# Shaping an antibody against Cadherin-23

Our target was a cadherin domain of human Cadherin-23: SNASYEAAILENLALGTEIVRVQAYSIDNLNQITYRFNAYTSTQAKALFKIDAITGVITVQGLVDREKGDFYTLTVVADDGGPKVDSTVKVYITVLDENDNSPRF

Our starting antibody Fv, numbered sequentially along each chain, was: VH: QVQLQQWGAGLLKPSETLSLTCAVYGGSFSNVFLSWIRQPPGKGLEWIGEILNLRYINYNPSLKSRVTMSVDTSKNQFSLKVSSVTAADTAVYFCARRELGSGESEVWGKGTTVTVSS VL: QSVLTQPPSASGTPGQRVSISCSGSSSNIGSTVVWWYQQLPGTAPKLLIFFNDQRPSGVPDRFSGSKSGTSASLAISGLRSEDEADYYCAARDSRDGSHVFGTGTKVTVL

This is the structural model for those sequences.
């Protein structure tokens, strides 16, 4: 079974903000793992989110507006450079309302 | 690994304020949803509300006017208050904690039985 | 009244497959992911399935989840007496961010 990741972010999050980090392992290979979104990731999601090919860190690269979408699925491919088939994981992102619902302390 | 322990007054009179506390052992309050859920006798589960990262809070719309949730990070505790209780608030109340990130960690408290006398 | 509809009961004999449906709408199941919880008698709910079809560590692979459109399903293959419990689906409602639970299904092992 594949691992999955979850993130929850407020709308209008600043560009470059880290959302979640994906980490994959290769049992047969200690080479550097590279990360990318694949074709199952929507064009809208690719416009909003970026993954660092080396670190697996996903950041915001577009303005997140809950009225345009409140839930995204990213499909991340981890490539270890070996002869075996690359692995994939899903990242689920919920966009939360920025309204004044601040916790009380 | 992470454990929740909850407590609070179990018997209330109408119009009083319900106050429950949930302590978190072995886990942080960063990047987690902290939630309260209740279950009236013989009935299903009802979500009360959640807090994420001490910034985001959302309550069940039908309860929002009477509910307050709060966090005490110095004690690793979070709390629920329900004001102006009636017999309809009689239920077992559960706290729950769900980690974000790699995404499979969710734990629930054992529940606190609250009875509101009629 | 944001609820997900489940059959009130389901039953089977040991070894059988039991399926539990969970019917929602485009604003909840149709928009997001589904969780399933198992509640053994007298205990708190436990996470059984997350993200539609993923199992936490320790949940046997005879439990499986699926989602299609605005409905979800939990299947229990190889039914055992210890599976006798109440089962609840859950999802977030995209309109206001609230969580909704299913009405619950009591599974009986005959």
């Amino acid at each position: 079974s594949n691992a999955s990741y979850e993130a929850a972010i407020l709308e209008n999050l600043a560009l470059g903000t880290e959302i979640v980090r994906v980490q994959a392992y290769s049992i047969d290979n200690l080479n550097q793992i590279t990360y990318r979104f694949n074709a199952y990731t929507s064009t809208q999601a690719k416009a909003l989110f970026k993954i660092d090919a080396i670190t697996g860190v996903i950041t915001v690269q577009g303005l997140v507006d809950r009225e345009k979408g409140d839930f995204y699925t990213l499909t991340v491919v981890a490539d270890d450079g070996g002869p075996k088939v690359d692995s994939t994981v899903k990242v689920y992102i919920t966009v939360l309302d920025e309204n004044d619902n601040s916790p009380r302390f | 690994q992470v454990q929740l322990q909850q407590w609070g007054a179990g018997l209330l009179k109408p119009s009083e304020t319900l106050s429950l506390t949930c302590a978190v052992y072995g886990g942080s309050f960063s990047n987690v949803f902290l939630s309260w859920i209740r279950q009236p006798p013989g009935k299903g589960l009802e979500w009360i509300g959640e807090i994420l990262n001490l910034r985001y809070i959302n309550y069940n719309p039908s309860l929002k006017s009477r509910v307050t949730m709060s966090v005490d990070t110095s004690k690793n505790q979070f709390s629920l208050k329900v004001s102006s209780v009636t017999a309809a608030d009689t239920a077992v109340y559960f706290c729950a904690r769900r980690e974000l990130g790699s995404g499979e960690s969710e734990v629930w408290g054992k529940g606190t039985t609250v009875t509101v006398s009629s | 009244q944001s609820v997900l509809t489940q059959p009130p009961s389901a039953s089977g004999t040991p070894g059988q497959r039991v399926s539990i449906s969970c019917s929602g709408s485009s604003s909840n199941i149709g928009s997001t992911v589904v969780w399933w919880y198992q509640q053994l008698p007298g205990t708190a709910p436990k996470l059984l399935i997350f993200f539609n079809d993923q199992r936490p560590s320790g949940v046997p692979d005879r439990f499986s989840g699926s989602k299609s459109g605005t409905s979800a399903s939990l299947a229990i293959s190889g039914l055992r007496s210890e599976d006798e419990a109440d089962y609840y689906c859950a999802a977030r409602d995209s309109r206001d961010g609230s969580h909704v639970f299913g009405t619950g299904t009591k599974v009986t092992v005959l």

Every structure and binding effect described here came from prediction rather than measurement.

## The target's first strand and its neighbors

The first mutant combined heavy Ile57→Arg, Ser102→Gln and Glu104→Asn. Ile57 had rested on target Asn101, Ser102 and Pro103, heavy Ser102 had touched target Tyr5, and Glu104 had no stable partner. In silico, affinity was on par with the starting design, our incumbent. Gln102 and Asn104 hydrogen-bonded to target Tyr5 and Glu6, respectively, while Arg57 lost contact, so gains and losses may have cancelled.

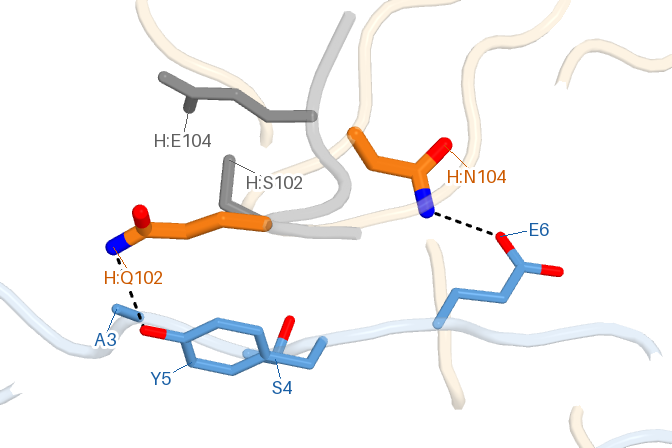
Heavy Ser102→Gln and Glu104→Asn near target Tyr5 and Glu6, with old side chains gray, new ones orange and target residues blue. The close-ups each come from a single predicted structure, whose polar contacts are dashed; the text counts only contacts that most of the models share.

Light Phe51→Trp changed a ring that lay against target Ser4, Tyr5, Glu6 and Tyr92. This replacement seemed highly unfavorable to predicted binding. Tryptophan kept those partners except Tyr5, but the antibody shifted, and heavy Phe33 and Leu100 left target Ala8. The larger ring probably did not fit the original arrangement.

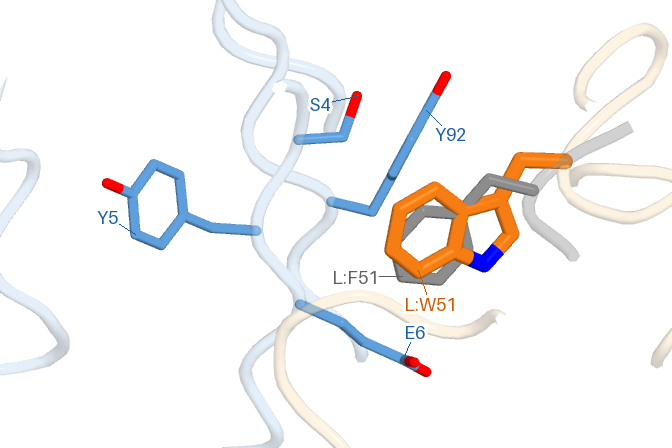
Light Phe51→Trp beside target Ser4, Tyr5, Glu6 and Tyr92.

Next came heavy Ser102→Leu with light Thr32→Arg and Phe51→Leu. The serine had touched target Tyr5, the threonine target Phe71, and the phenylalanine the patch we just met. The complex was predicted to form as readily as before. Both leucines kept most of the old packing, and Arg32 made a salt bridge to target Asp70, perhaps offset by lost light-chain contacts with target Thr94 and Arg66.

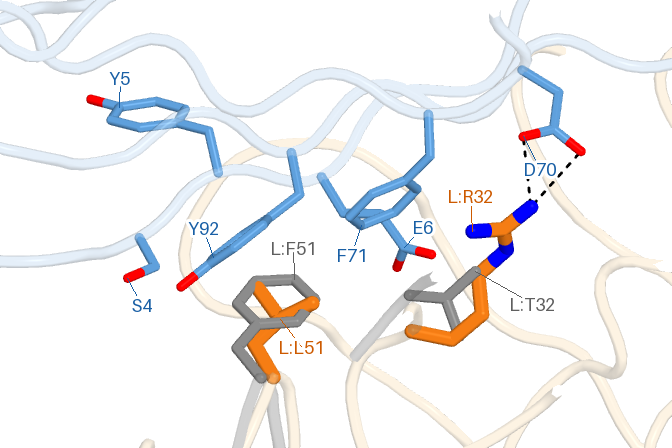
Light Phe51→Leu and Thr32→Arg with target Glu6, Asp70, Phe71 and Tyr92.

## Around target Tyr92, Thr94 and Leu96

Light Arg92→Gln replaced a side chain that leaned on target Thr94. The computed effect on binding was a large reduction. The antibody could no longer be placed reliably, so there were no new contacts to interpret. Arginine's reach, its charge or both presumably mattered.

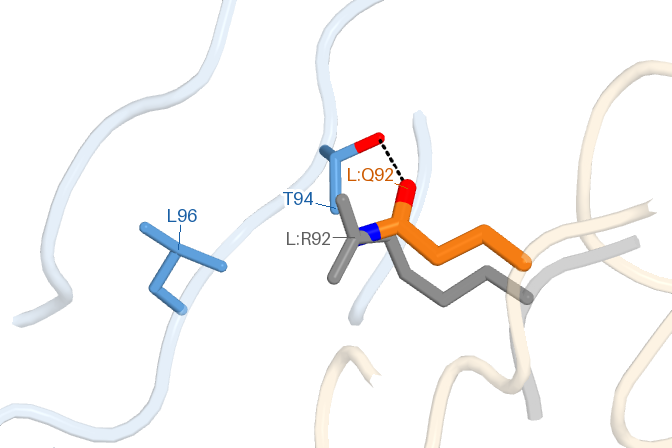
Light Arg92→Gln near target Thr94 and Leu96.

Another mutant carried heavy Arg55→Ser, Tyr56→Met and Leu100→Val. Arg55 had grazed target residues 101–103, Tyr56 had covered target Leu10 and Leu96, and Leu100 had met target Glu6 and Ala8. Modelled affinity fell far below the incumbent's. No dependable binding geometry emerged. Lost hydrophobic packing was a plausible cause, though no single replacement could be blamed.

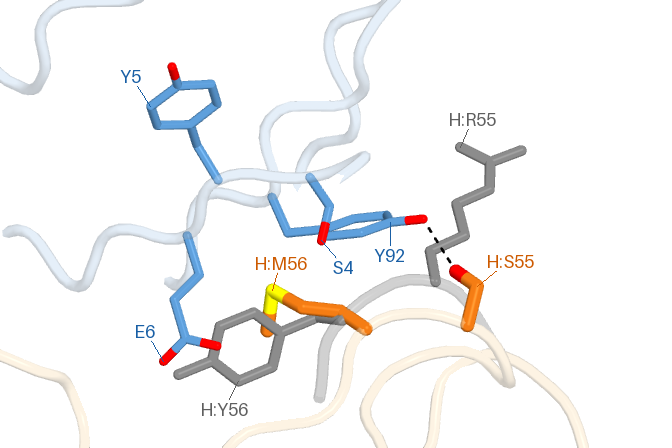
Heavy Tyr56→Met and Arg55→Ser, with the old binder laid onto the new pose and target Ser4, Tyr5, Glu6 and Tyr92 drawn.

Heavy Ser102→Pro then arrived with light Phe51→Asn and Gln54→Tyr. On the target, the serine had contacted Tyr5, the phenylalanine residues 4–6 and Tyr92, and the glutamine, faintly, Asn2 and Ser4. Together they appeared strongly unfavorable to binding in the model. All three new residues found partners near the target's N-terminus, but the antibody moved and lost packing on target Ala8 and Leu10. Proline's rigidity or tyrosine's bulk might have forced that shift.

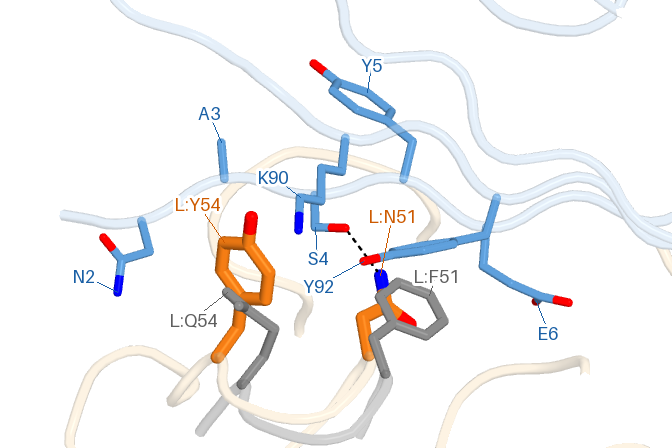
Light Phe51→Asn and Gln54→Tyr beside target Asn2, Ala3, Ser4 and Tyr92.

## The target's C-terminal tail

Heavy Ile57→Thr put a smaller, polar residue where isoleucine had lain along target Asn101, Ser102 and Pro103. The complex was expected to form about as readily as the incumbent's. Threonine only brushed target Asn99, which heavy Arg55 now engaged. The isoleucine's packing was apparently dispensable.

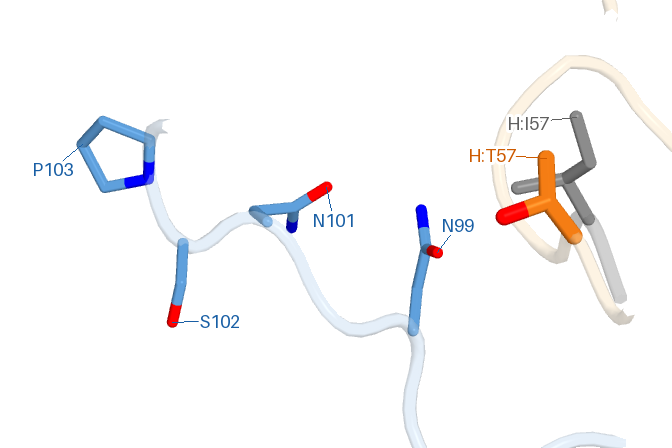
Heavy Ile57→Thr with target Asn99, Asn101, Ser102 and Pro103.

The next mutant joined heavy Ile51→Val and Ser102→Val to light Arg92→His, at positions that had touched target Pro103, Tyr5 and Thr94, respectively. The predicted effect was a reduction in binding. Val102 stayed on target Tyr5, but Val51 lost its partner and His92 merely grazed target Asp70. Given the glutamine result, losing light Arg92 was a reasonable suspect, though it was not isolated here.

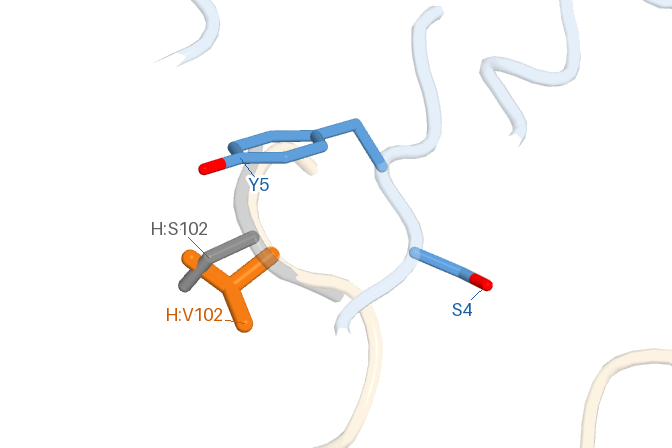
Heavy Ser102→Val beside target Ser4 and Tyr5.

Heavy Arg55→Val, Ile57→Gln and Leu100→His followed. Arg55 had skimmed the target's tail, Ile57 had packed against it, and Leu100 had sat on target Glu6 and Ala8. In silico, affinity declined. Each new residue made a hydrogen bond, Val55 and Gln57 to the tail and His100 to the backbone of target Ala8. Polar groups must shed water to make such bonds, and these may not have repaid that cost.

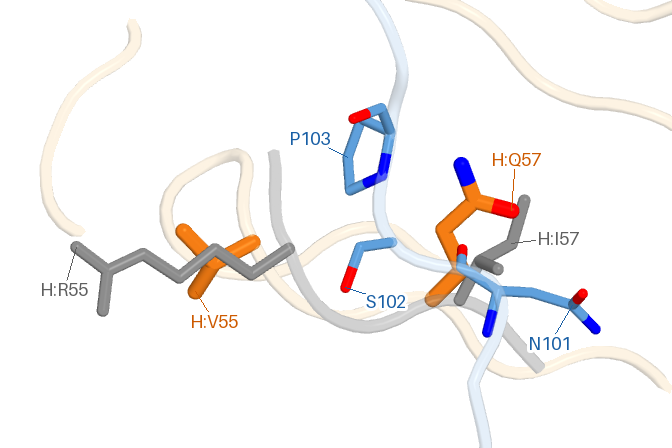
Heavy Ile57→Gln and Arg55→Val along target Asn101, Ser102 and Pro103.

What about heavy Ile57→Arg alone, again replacing the isoleucine on target residues 101–103? It seemed inconsequential for predicted binding. Arginine lay against target Asn101 and Pro103, which supported the idea of a tolerant position. The starting design was still our incumbent.

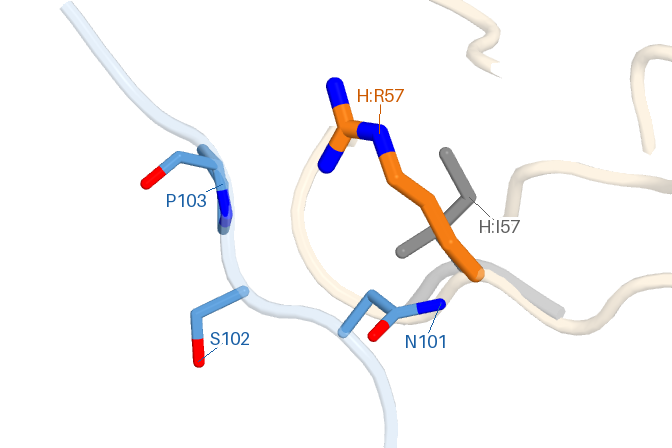
Heavy Ile57→Arg beside target Asn101, Ser102 and Pro103.

## The target's acidic residues, Glu6 and Asp70

Heavy Arg98→His replaced the salt-bridge partner of target Glu6. The complex was predicted to form more readily, and this mutant became the incumbent. Histidine hydrogen-bonded to Glu6, while heavy Phe33 gained target Leu96 and heavy Leu100 gained target Ala7. A compact side chain may have let its neighbors settle in this particular background, although the contacts did not establish that.

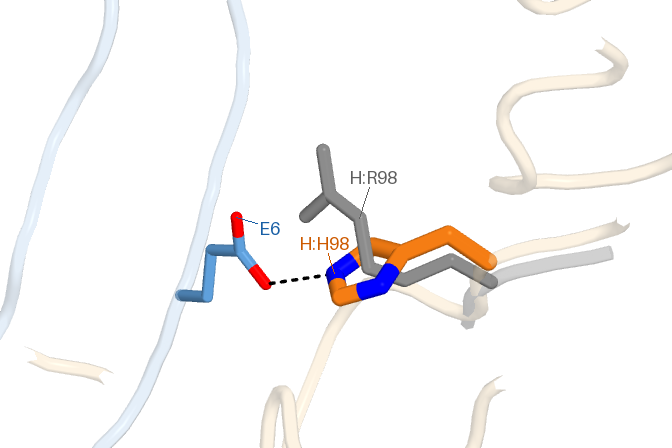
Heavy Arg98→His facing target Glu6.

Onto that design went heavy Ile57→Arg with light Thr32→His and Gln54→Asp. The isoleucine had packed on the target's tail, the threonine had met target Phe71, and the glutamine had just reached target Ala3. The computed effect was an improvement, and all three were carried forward. His32 kept target Phe71 and hydrogen-bonded to target Asp70, which light Ser94 now also bonded to. Arg57 and Asp54 made only glancing contacts, so the Asp70 bonds offered a likely but unproven explanation.

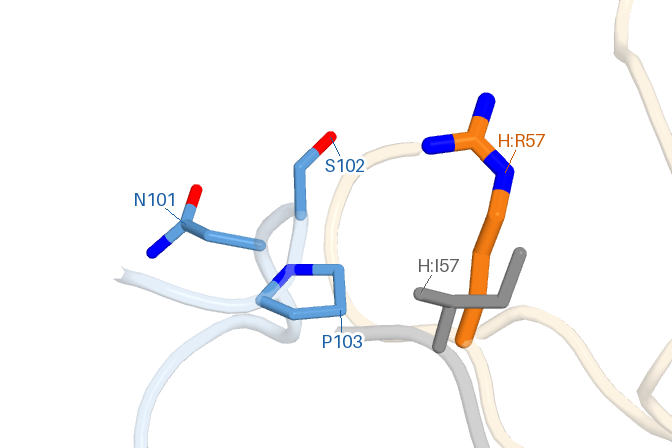
Heavy Ile57→Arg near target Asn101, Ser102 and Pro103.

Then came heavy Phe33→Asp, Glu99→Lys and Gly101→Phe. Phe33 had covered target Ala8 and Leu96, Glu99 had brushed target Glu6, and Gly101 had paired with Glu6 backbone to backbone. Modelled affinity dropped steeply, and no trustworthy placement was found. A charge on a hydrophobic patch, or bulk in place of glycine, could each have been responsible.

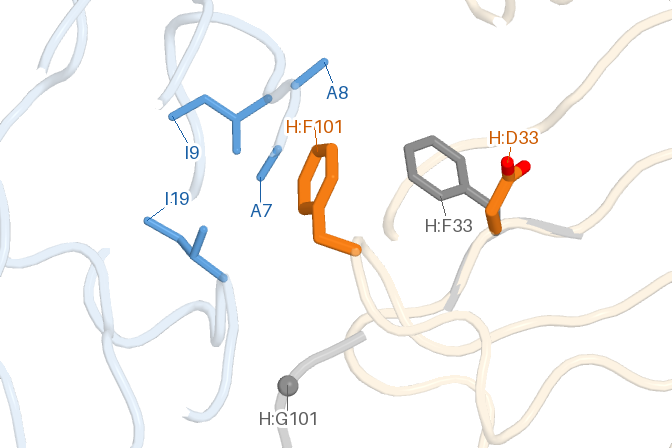
Heavy Gly101→Phe and Phe33→Asp, with the old binder laid onto the new pose and target Ala7, Ala8, Ile9 and Ile19 drawn.

Heavy His98→Arg and Glu104→Lys were tried with light Phe51→Leu. His98 had bonded to target Glu6, Glu104 had held a like charge near it, and Phe51 had touched target Ser4, Glu6 and Tyr92. The set appeared to make little difference to predicted binding and was not kept. The salt bridge returned, Lys104 reached the backbone of target Ser4, and Leu51 preserved the ring's contacts. Heavy Leu100 left target Ala8, however, possibly cancelling any gain.

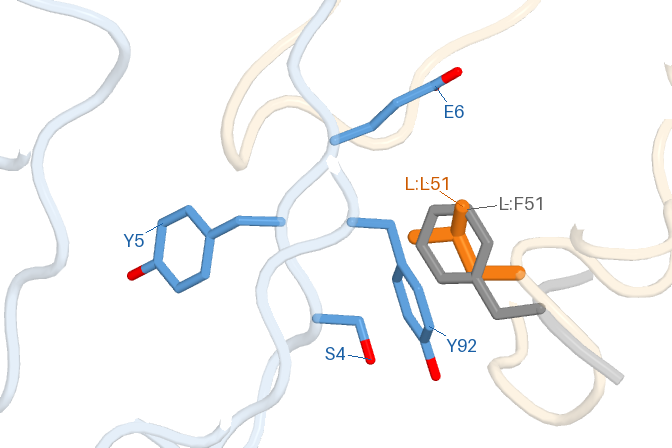
Light Phe51→Leu among target Ser4, Tyr5, Glu6 and Tyr92.

## The target's N-terminal segment

Light Phe51→Asn, by itself, removed the ring from target Ser4, Glu6 and Tyr92. The modelled complex formed as readily as before, so the incumbent stayed. Asparagine hydrogen-bonded to target Ser4 and Glu6 and still met Tyr92, apparently a fair exchange for aromatic packing. That suggested its earlier companions had contributed to the shifted pose.

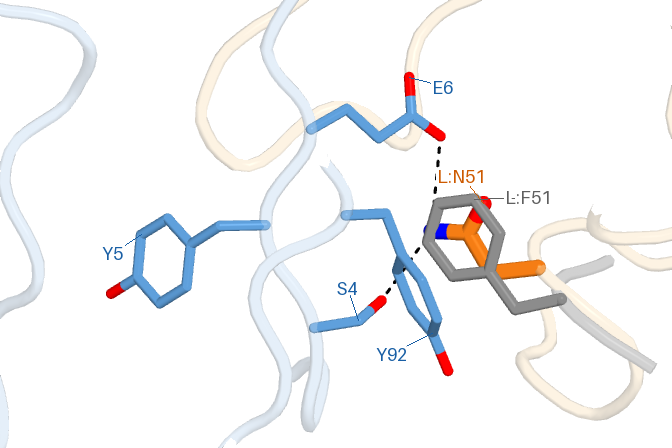
Light Phe51→Asn among target Ser4, Tyr5, Glu6 and Tyr92.

Heavy Ser30→Thr and Ser102→Tyr came with light Val33→Ile. Ser30 had no lasting contact, heavy Ser102 had touched target Tyr5, and Val33 had met target Phe71 and Tyr92. The predicted effect was neutral, and none was retained. Thr30 remained unengaged, Ile33 kept the same partners, and Tyr102 added target Ala3. Extra bulk seemed to offer little here.

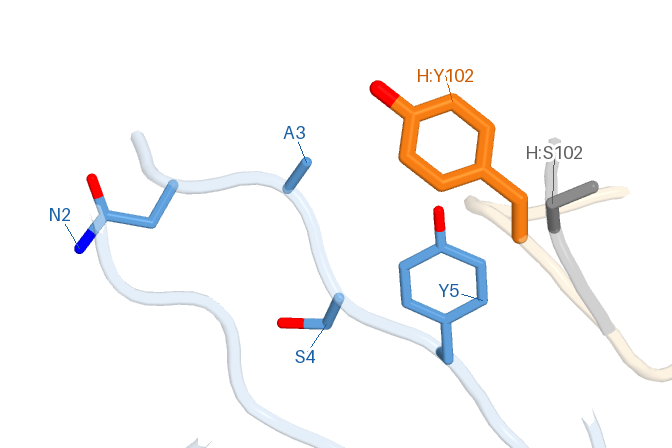
Heavy Ser102→Tyr beside target Asn2, Ala3, Ser4 and Tyr5.

Heavy Ser102→Gln was next tested alone, at that same contact with target Tyr5. In silico, affinity matched the incumbent's, which therefore stood. Glutamine hydrogen-bonded to target Tyr5 and reached target Ala3, evidently too little to matter by itself.

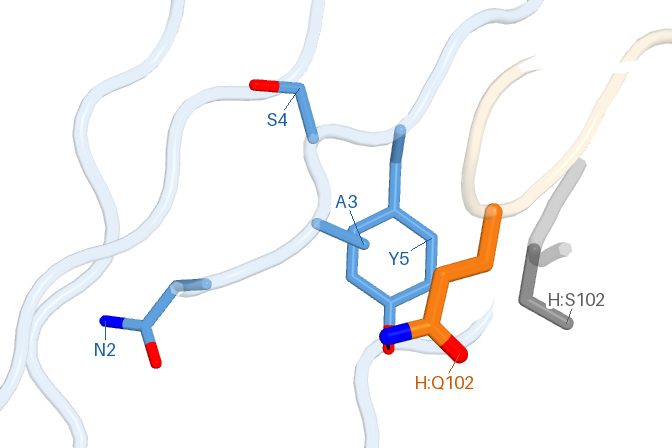
Heavy Ser102→Gln beside target Asn2, Ala3, Ser4 and Tyr5.

Another mutant combined heavy Leu52→Phe and Ser102→Gln with light Phe51→Asn. On the target, the leucine had only skimmed Ala8 and Leu96, the serine had touched Tyr5, and the phenylalanine Ser4, Glu6 and Tyr92. The combination seemed slightly favorable to predicted binding and became the incumbent. Phe52 packed against target Ala8 and Leu96, Gln102 bonded to target Tyr5 and the backbone of Ser1 and Ala3, and Asn51 bonded to target Ser4. Fuller packing by Phe52 was an appealing explanation, since the other two had been neutral singly, but the three might have acted together.

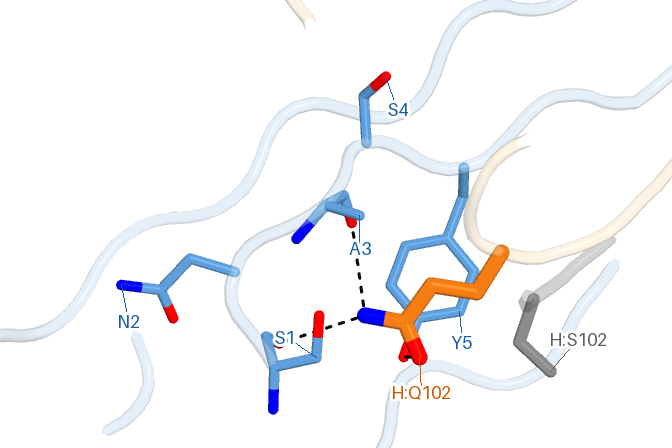
Heavy Ser102→Gln with target Ser1 through Tyr5.

Heavy His98→Arg then restored the original residue where histidine had hydrogen-bonded to target Glu6. The complex was predicted to form just as readily, and histidine stayed. Arginine remade the salt bridge, and contacts with the target's tail grew while some near its N-terminus disappeared. Histidine's earlier advantage apparently depended on the surrounding sequence.

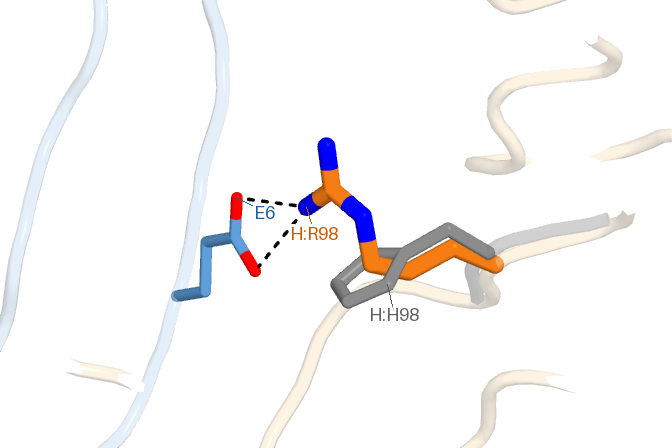
Heavy His98→Arg facing target Glu6.

## The interface as a whole

The best design carried heavy Leu52→Phe, Ile57→Arg, Arg98→His and Ser102→Gln, with light Thr32→His, Phe51→Asn and Gln54→Asp. Its predicted binding was far better than the starting design's, and its interface was modelled with confidence.

Its sequence was: VH: QVQLQQWGAGLLKPSETLSLTCAVYGGSFSNVFLSWIRQPPGKGLEWIGEIFNLRYRNYNPSLKSRVTMSVDTSKNQFSLKVSSVTAADTAVYFCARHELGQGESEVWGKGTTVTVSS VL: QSVLTQPPSASGTPGQRVSISCSGSSSNIGSHVVWWYQQLPGTAPKLLIFNNDDRPSGVPDRFSGSKSGTSASLAISGLRSEDEADYYCAARDSRDGSHVFGTGTKVTVL

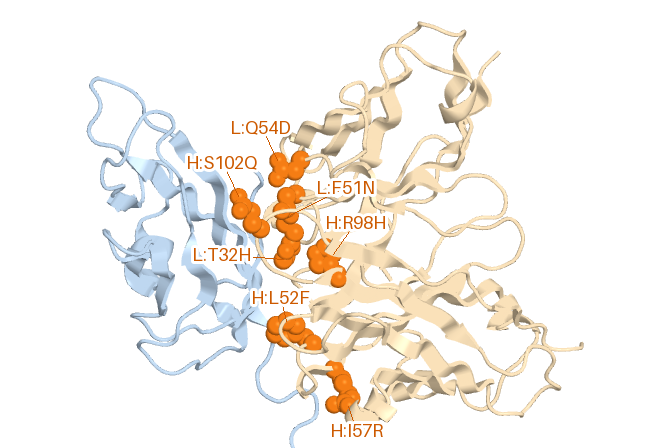
The whole final complex, with the target pale blue, the binder pale orange and side chains that differ from the start as orange spheres.

So what did this target want? The predictions favored hydrophobic cover over target Ala8, Leu10 and Leu96, supplied by aromatic rings at heavy 33, 52 and 56 and leucine at heavy 100. They favored backbone pairing from heavy Gly101 and Gly103 to target Glu6 and Ser4, with histidine or arginine at heavy 98 to meet the Glu6 side chain. On the light chain, they favored Arg92 against target Thr94, an aliphatic residue at 33 against target Phe71 and Tyr92, and hydrogen-bond donors at 32 and 94 for target Asp70.

Heavy 57 and 102 accepted varied side chains, and light 51 accepted phenylalanine, leucine or asparagine. The clearest things to avoid were tryptophan at light 51 and glutamine at light 92. On the weaker evidence of combined replacements, the predictions also favored keeping the ring at heavy 56, keeping charged or polar residues off the hydrophobic patch, and keeping bulk away from heavy Gly101.